The target is a DUF433 domain-containing protein.

Target sequence: MIELTVKVLEFNCLCMVDVVVDEDVRHGKPIIEGTRVTVEEVLGMLEAGMEFDEIKSEYGVEKEGVQAAVRYASSFMKGEKTGSLA

Starting antibody Fv, numbered sequentially along each chain: VH: EVQLVESGGGLVQPGRSLRLSCTASGFFFDFRDMSWVRQAPGKGLEWVAEIDPPDDPAHTEYAESVKGRFTISRDDSKSIVYLQMNSLRTEDTALYYCTRDKYRRVREEGLFNHSLDVWGKGTTVTVSS VL: DIQMTQSPSSVSASVGDRVTITCRASQSIYSLLNWYQQKPGKAPKLLIYAASNLQSGVPSRFSGSGSGTDFTLTISSLQPEDFASYFCQQGLDLPLTFGGGTKVEME

Structure prediction before any mutation:
Amino acid sequence: MIELTVKVLEFNCLCMVDVVVDEDVRHGKPIIEGTRVTVEEVLGMLEAGMEFDEIKSEYGVEKEGVQAAVRYASSFMKGEKTGSLA
Amino acid sequence: EVQLVESGGGLVQPGRSLRLSCTASGFFFDFRDMSWVRQAPGKGLEWVAEIDPPDDPAHTEYAESVKGRFTISRDDSKSIVYLQMNSLRTEDTALYYCTRDKYRRVREEGLFNHSLDVWGKGTTVTVSS
Amino acid sequence: DIQMTQSPSSVSASVGDRVTITCRASQSIYSLLNWYQQKPGKAPKLLIYAASNLQSGVPSRFSGSGSGTDFTLTISSLQPEDFASYFCQQGLDLPLTFGGGTKVEME
Repeated sequence: MIELTVKVLEFNCLCMVDVVVDEDVRHGKPIIEGTRVTVEEVLGMLEAGMEFDEIKSEYGVEKEGVQAAVRYASSFMKGEKTGSLA
Repeated sequence: EVQLVESGGGLVQPGRSLRLSCTASGFFFDFRDMSWVRQAPGKGLEWVAEIDPPDDPAHTEYAESVKGRFTISRDDSKSIVYLQMNSLRTEDTALYYCTRDKYRRVREEGLFNHSLDVWGKGTTVTVSS
Repeated sequence: DIQMTQSPSSVSASVGDRVTITCRASQSIYSLLNWYQQKPGKAPKLLIYAASNLQSGVPSRFSGSGSGTDFTLTISSLQPEDFASYFCQQGLDLPLTFGGGTKVEME
């Protein structure tokens, strides 16, 4: 019961990491909050077949940040956002 | 295997130019900050220049001792970093290392740390009359 | 520019000894201090980043501590392959600056 409760809490605590724009970082390209890594770069890592553990260890982007990059990009496919994807 | 290989060093007279090249492999070059560090014979390490991941234009920075004479650049289609060295002086004599800058946020501090996690074997530049 | 003062300039030690190297920054660099090992004729190798984080593949006998201006690299039990020069480097600001180095040599 306690172990199941902890797993449920861990799943429910998958907090959303935001995509942010900081004009002083990467010329204002969309980056993963708390990193200098752009959404475009994360998508490139995924296209190249990188696993989440490799992205984290080599580039400092947590799984939640990778999910944020994918969510950000998919918003353009749904017509929710325009002009921001590198 | 992550690898950096420098080339283009040699013996040149003061006032002349050289271009160093650094070929990267085993990682996504486009996503990385790159740097040059030099080491004069029997001496310590001196940072020379840094270039950010490709932007239009990529941001660059230089040590004061080389500013105006050296230009760092990158060709991302070939995964190469260059160091164009003009108006060479005898004090530029050194082993030149190509390095990758991890440049990772330190969670506790909220700041980004410049740490050089991959080094090439270096290429020797000798400036002598 | 941030100056890095490293001491001692050399240390003679035997296999199994505990070796301590110190590094001082001319101003606070928080925990943004890196340590490198350089063997003769070889390129430097990153050992520790951000004061206390062990780089992948580096043996656990290496450890780092400190913050602000004063930092320490410790080799808990010196091994034959640890005879080398060690450099600290501040990672806060460009230009990046290095300590003068510490040569660890066989007694």

Every structure and every effect on binding described here comes from computation rather than experiment.

The first variant, heavy-chain Pro53Arg in CDR-H2, is predicted to bind about as tightly as the starting design. Neither can be placed reliably on the target, so no contacts can be assigned to the rigid proline or to the long, cationic arginine. The starting design remains the running best.

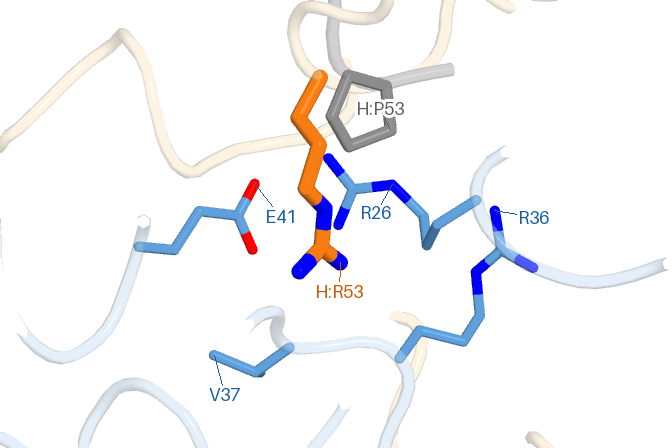
Heavy-chain Pro53Arg, with the old side chain in gray, the new one in orange, and target Arg26, Arg36, Val37 and Glu41 in blue. Here and below, any dashes link polar atoms that lie close in one sampled model; the text follows the consensus of the predictions, so the two can differ.

Heavy-chain Arg32Leu, in CDR-H1, leaves the modelled interaction essentially unchanged and is not kept. A charged side chain becomes hydrophobic, but the binding mode is uncertain with either.

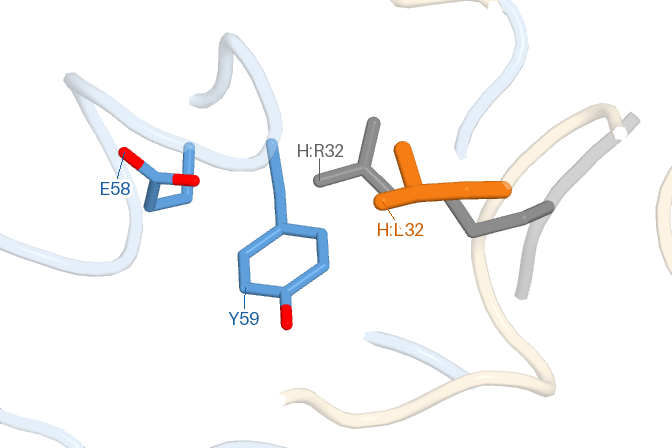
Heavy-chain Arg32Leu, with target Glu58 and Tyr59.

With heavy-chain Pro57Asp in CDR-H2, the antibody is predicted to bind more weakly, so the proline stays. Aspartate adds negative charge and may loosen the loop, although no dependable complex is available to support either explanation.

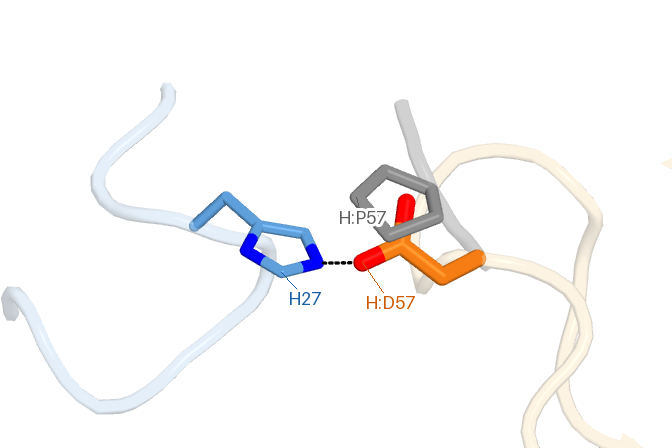
Heavy-chain Pro57Asp, with target His27.

Heavy-chain Arg104Tyr, in CDR-H3, weakens the modelled interaction and is set aside. Exchanging a flexible cation for an aromatic ring leaves the antibody's placement unresolved, and contacts cannot account for the loss.

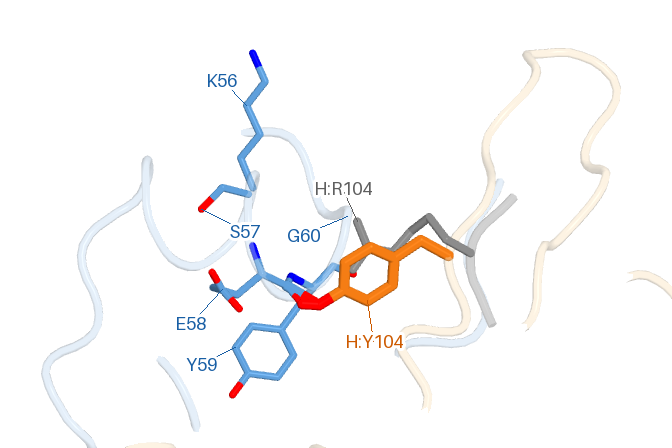
Heavy-chain Arg104Tyr, with the target segment from Lys56 to Gly60.

A variant combining heavy-chain Phe27Trp, Arg105Lys and Phe112Pro is predicted to bind more weakly. It enlarges a ring in CDR-H1, while in CDR-H3 it swaps one cation for another and constrains the backbone with proline. The binding mode remains unclear, the individual effects cannot be separated, and none of the substitutions is kept.

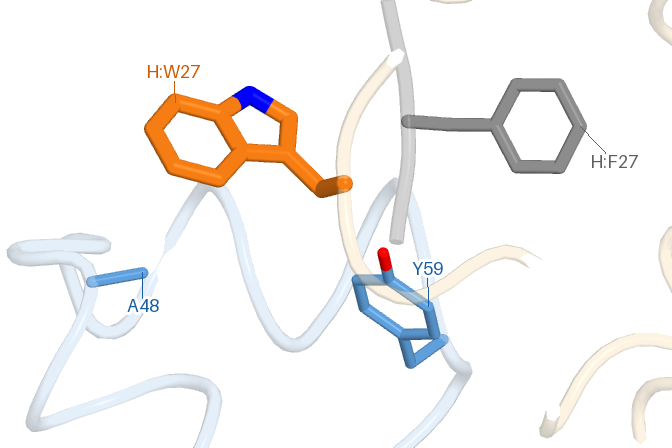
Heavy-chain Phe27Trp, with target Ala48 and Tyr59.

When heavy-chain Pro53Lys, Tyr103Trp and Arg104Val are made together, the modelled interaction gets weaker. CDR-H2 gains a positive charge, and CDR-H3 loses one while acquiring a larger ring. No trustworthy structure shows which change matters, and the starting design is still the running best.

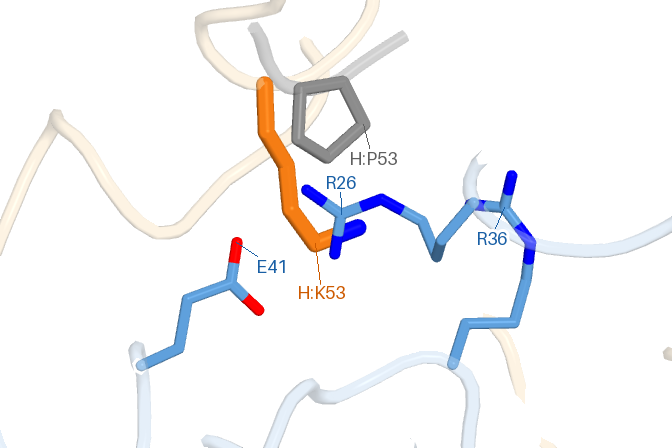
Heavy-chain Pro53Lys, with target Arg26, Arg36 and Glu41.

The variant carrying heavy-chain Asp52Glu, Arg104Ile and Arg105Gln is predicted to bind far more tightly and becomes the running best. The complex is now well defined: Glu52 in CDR-H2 forms a salt bridge with target Arg36, while in CDR-H3 Ile104 rests against target Tyr59 and Gln105 against target Gly34. Glutamate reaches one methylene farther than aspartate, and removing the arginines may ease repulsion from the target's basic loops. These are inferences, and the gain belongs to the substitutions as a set.

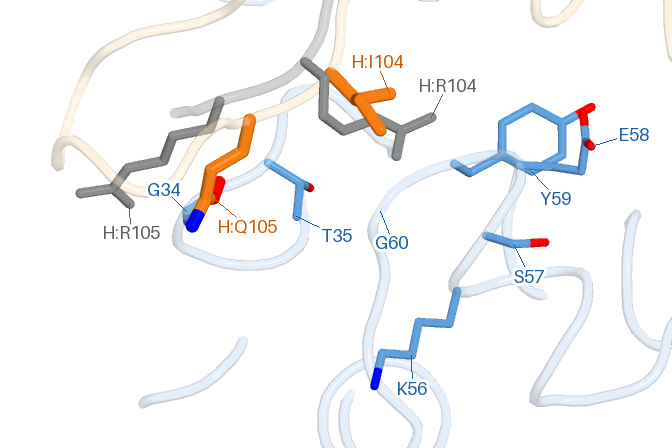
Heavy-chain Arg104Ile and Arg105Gln, with target Gly34, Thr35 and Lys56 to Gly60.

On this background, heavy-chain Arg32Leu makes the modelled interaction far weaker and is rejected. Arg32 forms a salt bridge with target Glu58, hydrogen-bonds to its backbone and lies against target Tyr59. Leucine cannot supply the polar contacts, and the complex loses its defined arrangement. The same substitution was neutral earlier, presumably because there was no settled interface to disrupt.

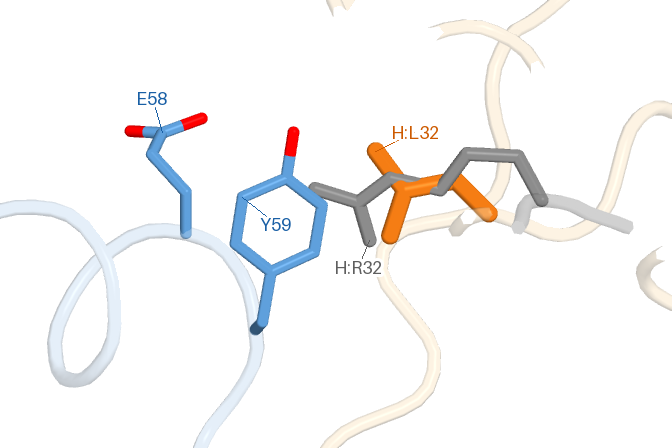
Heavy-chain Arg32Leu, shown with target Glu58 and Tyr59.

With heavy-chain Phe28Leu, Phe31Gln and Arg32Tyr, all in CDR-H1, the antibody is predicted to bind much more weakly. In the running best, Phe28 touches target Met45, Ala48 and Met50, and Phe31 touches target Glu41, Met45 and Tyr59. The variant has no reliable placement and is dropped. Putting a polar amide on this largely hydrophobic patch could contribute, as could losing the charge that pairs with target Glu58.

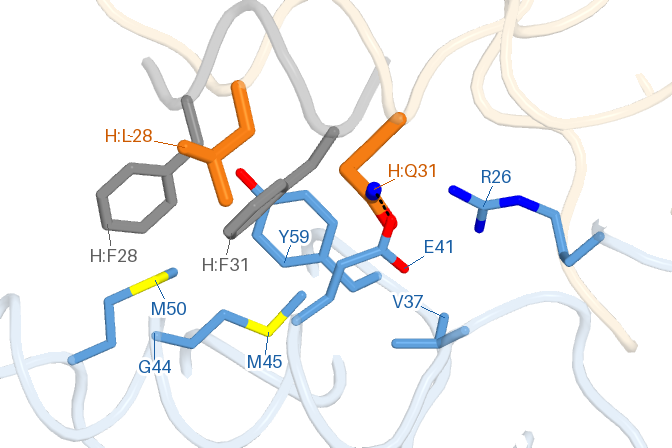
Heavy-chain Phe28Leu and Phe31Gln, with target residues including Glu41, Met45, Met50 and Tyr59.

Heavy-chain Lys102Thr, in CDR-H3, greatly weakens the modelled interaction and is not retained. Lysine hydrogen-bonds to the backbone of target Ser57, whereas threonine makes no lasting contact. Elsewhere, heavy-chain Asp55 loses its salt bridge with target Arg26 and heavy-chain Phe28 leaves target Met45, although heavy-chain Phe31 gains target Gly44 and Met50. The effect thus spreads across the interface, with no single contact clearly responsible.

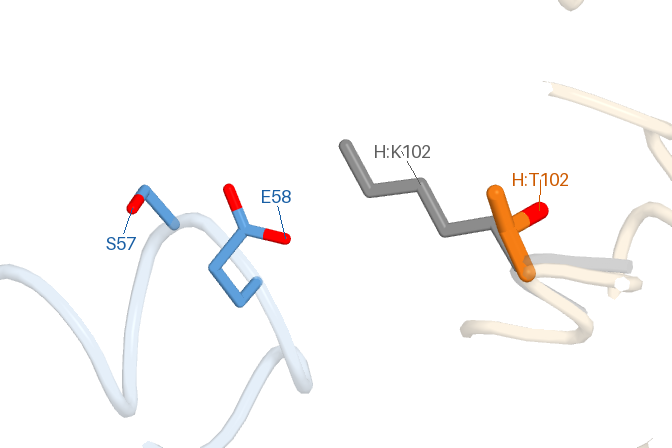
Heavy-chain Lys102Thr, with target Ser57 and Glu58.

Combining heavy-chain Arg32Ser, Ile104Ala and Gln105Tyr gives a variant predicted to bind far more weakly, and the running best stands. Serine and alanine shorten side chains that lay against target Tyr59, serine cannot form the salt bridge with target Glu58, and tyrosine adds bulk where glutamine met target Gly34. The binding mode becomes uncertain, and any of these changes could be the cause.

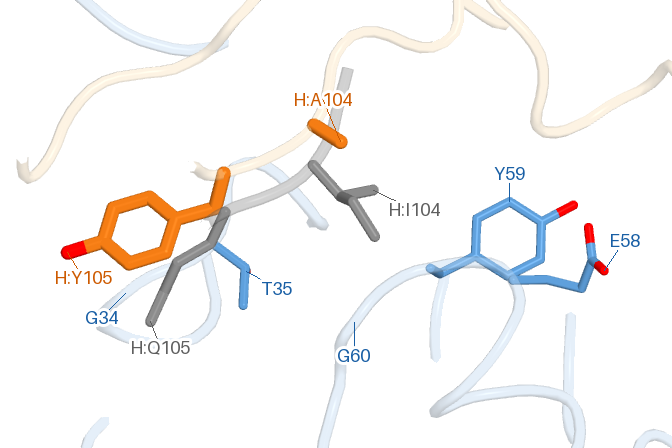
Heavy-chain Gln105Tyr and Ile104Ala, with target Gly34, Thr35 and Glu58 to Gly60.

With heavy-chain Phe28His, the modelled interaction gets stronger, and this variant becomes the running best. The smaller, more polar ring keeps contact with target Met50 but gives up Met45 and Ala48. Heavy-chain Phe31 now reaches target Gly44 and Met50, while heavy-chain Asp55 separates from target Arg26. Histidine may leave Phe31 more room, but the same shifts accompanied Lys102Thr, so they do not by themselves explain the gain.

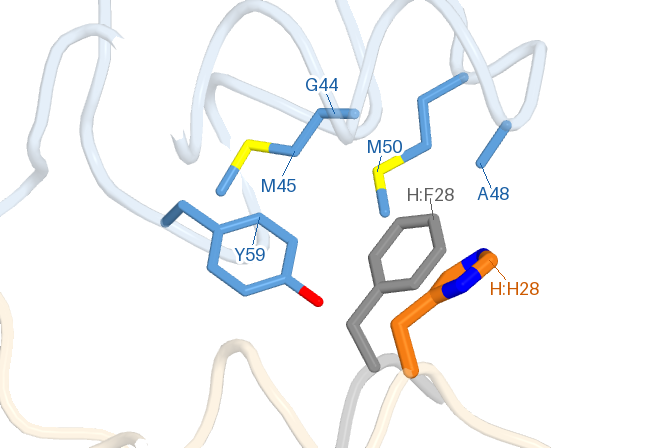
Heavy-chain Phe28His, with target Gly44, Met45, Ala48, Met50 and Tyr59.

The heavy-chain Tyr103Glu variant is predicted to bind far more weakly and is discarded. This CDR-H3 tyrosine lies against target Arg36, and with glutamate the antibody no longer docks in a dependable way. An acid might seem a natural partner for arginine, but heavy-chain Glu52 already fills that role, and the broad aromatic surface is probably more useful here.

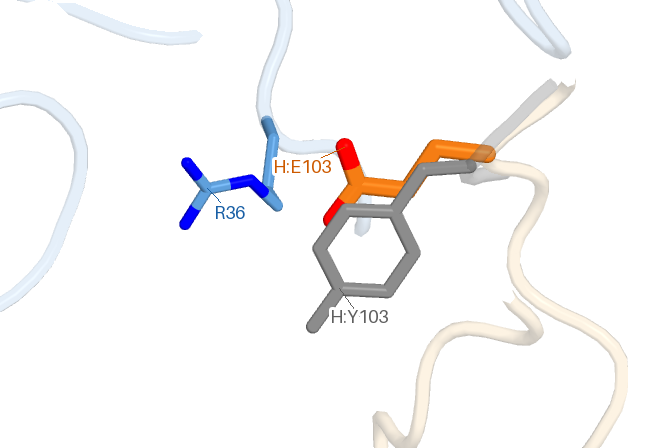
Heavy-chain Tyr103Glu, with target Arg36.

Heavy-chain Phe112Tyr, also in CDR-H3, makes the modelled interaction much weaker, so phenylalanine stays. Either ring sits against target Thr35 and Arg36, and tyrosine also touches target Gly34 and hydrogen-bonds to the backbone of Gly34 and Thr35. Heavy-chain Lys102 meanwhile loses contact with target Glu58. These contacts do not explain so large a loss, though burying the hydroxyl may cost more than its hydrogen bonds repay.

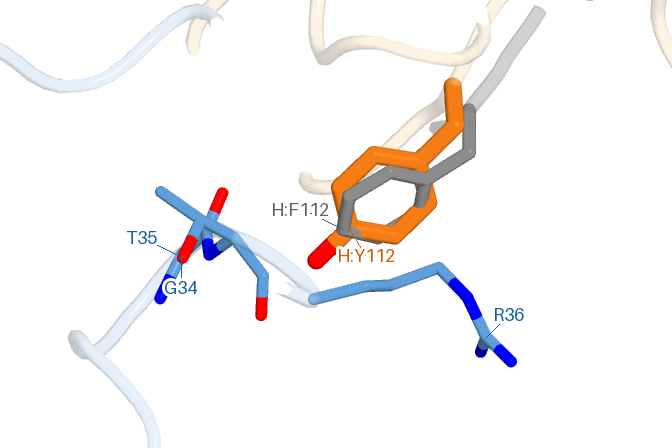
Heavy-chain Phe112Tyr, with target Gly34, Thr35 and Arg36.

Heavy-chain His28Ala leaves predicted binding about the same, and histidine is retained. Alanine only grazes target Met50 and Tyr59, which suggests that the histidine's contact with Met50 contributes little. The earlier gain may therefore owe more to removing phenylalanine than to adding histidine.

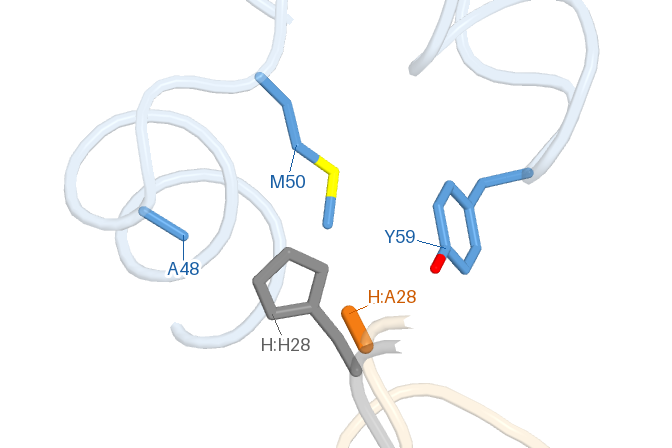
Heavy-chain His28Ala, with target Ala48, Met50 and Tyr59.

The heavy-chain Lys102Ile variant is predicted to bind more tightly and becomes the running best. Isoleucine gives up the lysine's contacts with target Ser57 and Glu58 and makes no persistent ones of its own. The contacts of CDR-H2 rearrange, however: heavy-chain Glu52 and His59 gain hydrogen bonds to target His27, heavy-chain Asp55 and Pro57 release that residue, and heavy-chain Pro53 leaves target Arg26. Since threonine also lost the Ser57 bond and fared very differently, the benefit is probably indirect, perhaps through a larger hydrophobic side chain supporting the antibody's loops.

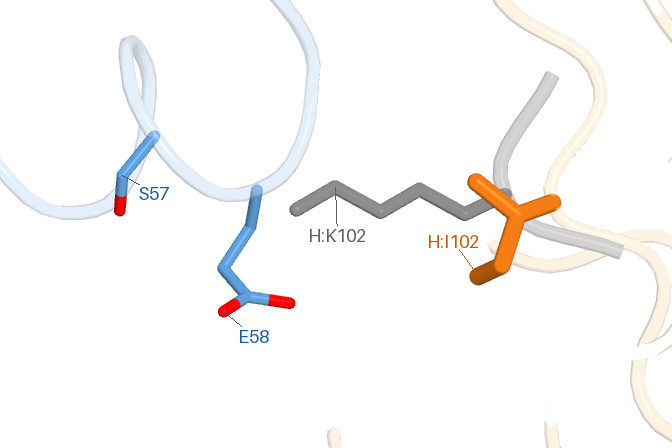
Heavy-chain Lys102Ile, with target Ser57 and Glu58.

After heavy-chain Glu52Ser, the modelled interaction gets far weaker, and glutamate is kept. Glu52 forms salt bridges with target Arg26 and Arg36 and a hydrogen bond with target His27. With the short, neutral serine, the complex is no longer well defined, consistent with glutamate anchoring CDR-H2 to this basic patch.

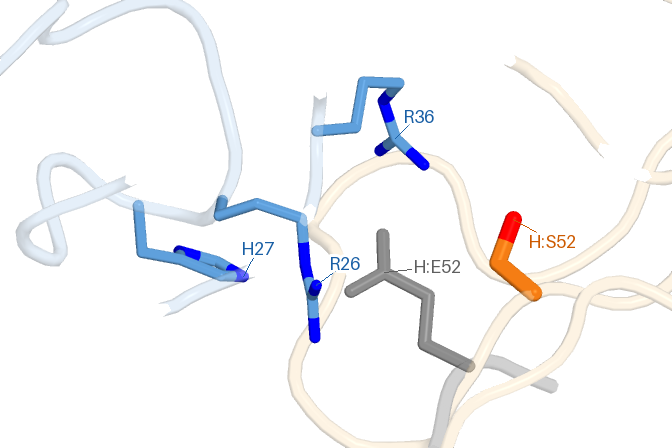
Heavy-chain Glu52Ser, with target Arg26, His27 and Arg36.

With heavy-chain Phe112His, the antibody is predicted to bind much more weakly, leaving the running best unchanged. Histidine still meets target Thr35 and Arg36 but loses the phenylalanine's contact with target Val25. The hydrogen bonds from heavy-chain Glu52 and His59 to target His27 disappear, as does the contact of heavy-chain Gln105 with target Thr35. New contacts from heavy-chain Pro53 and Asp55 apparently do not compensate. Together with the tyrosine result, this suggests that the site prefers a nonpolar ring.

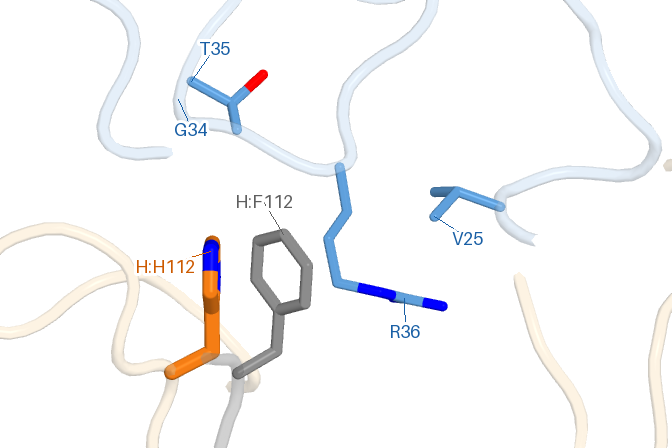
Heavy-chain Phe112His, with target Val25, Gly34, Thr35 and Arg36.

The best design overall carries heavy-chain Phe28His, Asp52Glu, Lys102Ile, Arg104Ile and Arg105Gln, with the light-chain sequence unchanged. It is predicted to bind far more tightly than the starting design, through a confidently modelled interface.

Final sequence: VH: EVQLVESGGGLVQPGRSLRLSCTASGFHFDFRDMSWVRQAPGKGLEWVAEIEPPDDPAHTEYAESVKGRFTISRDDSKSIVYLQMNSLRTEDTALYYCTRDIYIQVREEGLFNHSLDVWGKGTTVTVSS VL: DIQMTQSPSSVSASVGDRVTITCRASQSIYSLLNWYQQKPGKAPKLLIYAASNLQSGVPSRFSGSGSGTDFTLTISSLQPEDFASYFCQQGLDLPLTFGGGTKVEME

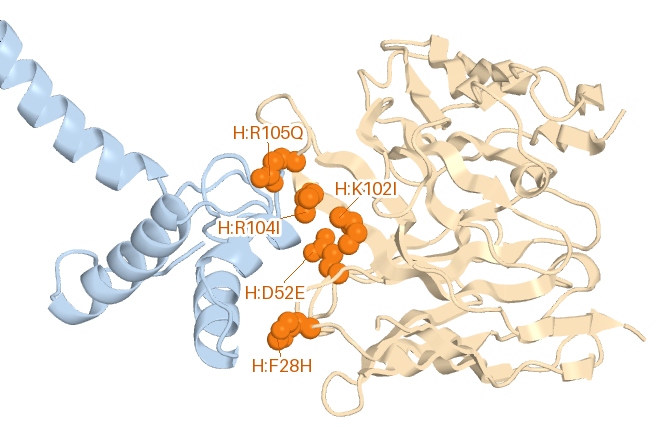
The whole final complex, with the target in pale blue, the antibody in pale orange and the side chains that differ from the start as orange spheres.

Against this target, the predictions favor a heavy-chain surface that pairs charges locally and surrounds them with close packing. The target's basic patch calls for a long acid at heavy-chain position 52 to engage target Arg26, His27 and Arg36, supported by heavy-chain His59 on target His27 and heavy-chain Asp55 on target Lys29. Target Arg36 also favors aromatic neighbors, here heavy-chain Tyr103 and Phe112. Target Glu58 is well served by heavy-chain Arg32, and the hydrophobic surface of target Met45, Met50 and Tyr59 by heavy-chain Phe31. Heavy-chain Ile104 adds nonpolar contact with target Tyr59, and heavy-chain Gln105 touches target Thr35 and hydrogen-bonds to the backbone of target Gly60, although no variant isolates the contribution of Phe31, Ile104 or Gln105.

Beyond these contacts, the predictions favor histidine or alanine over phenylalanine at heavy-chain position 28, and isoleucine over lysine or threonine at position 102. They argue against removing the charge of heavy-chain Arg32 or Glu52, replacing Tyr103 with an acid, or making the ring at position 112 more polar, even when that adds hydrogen bonds.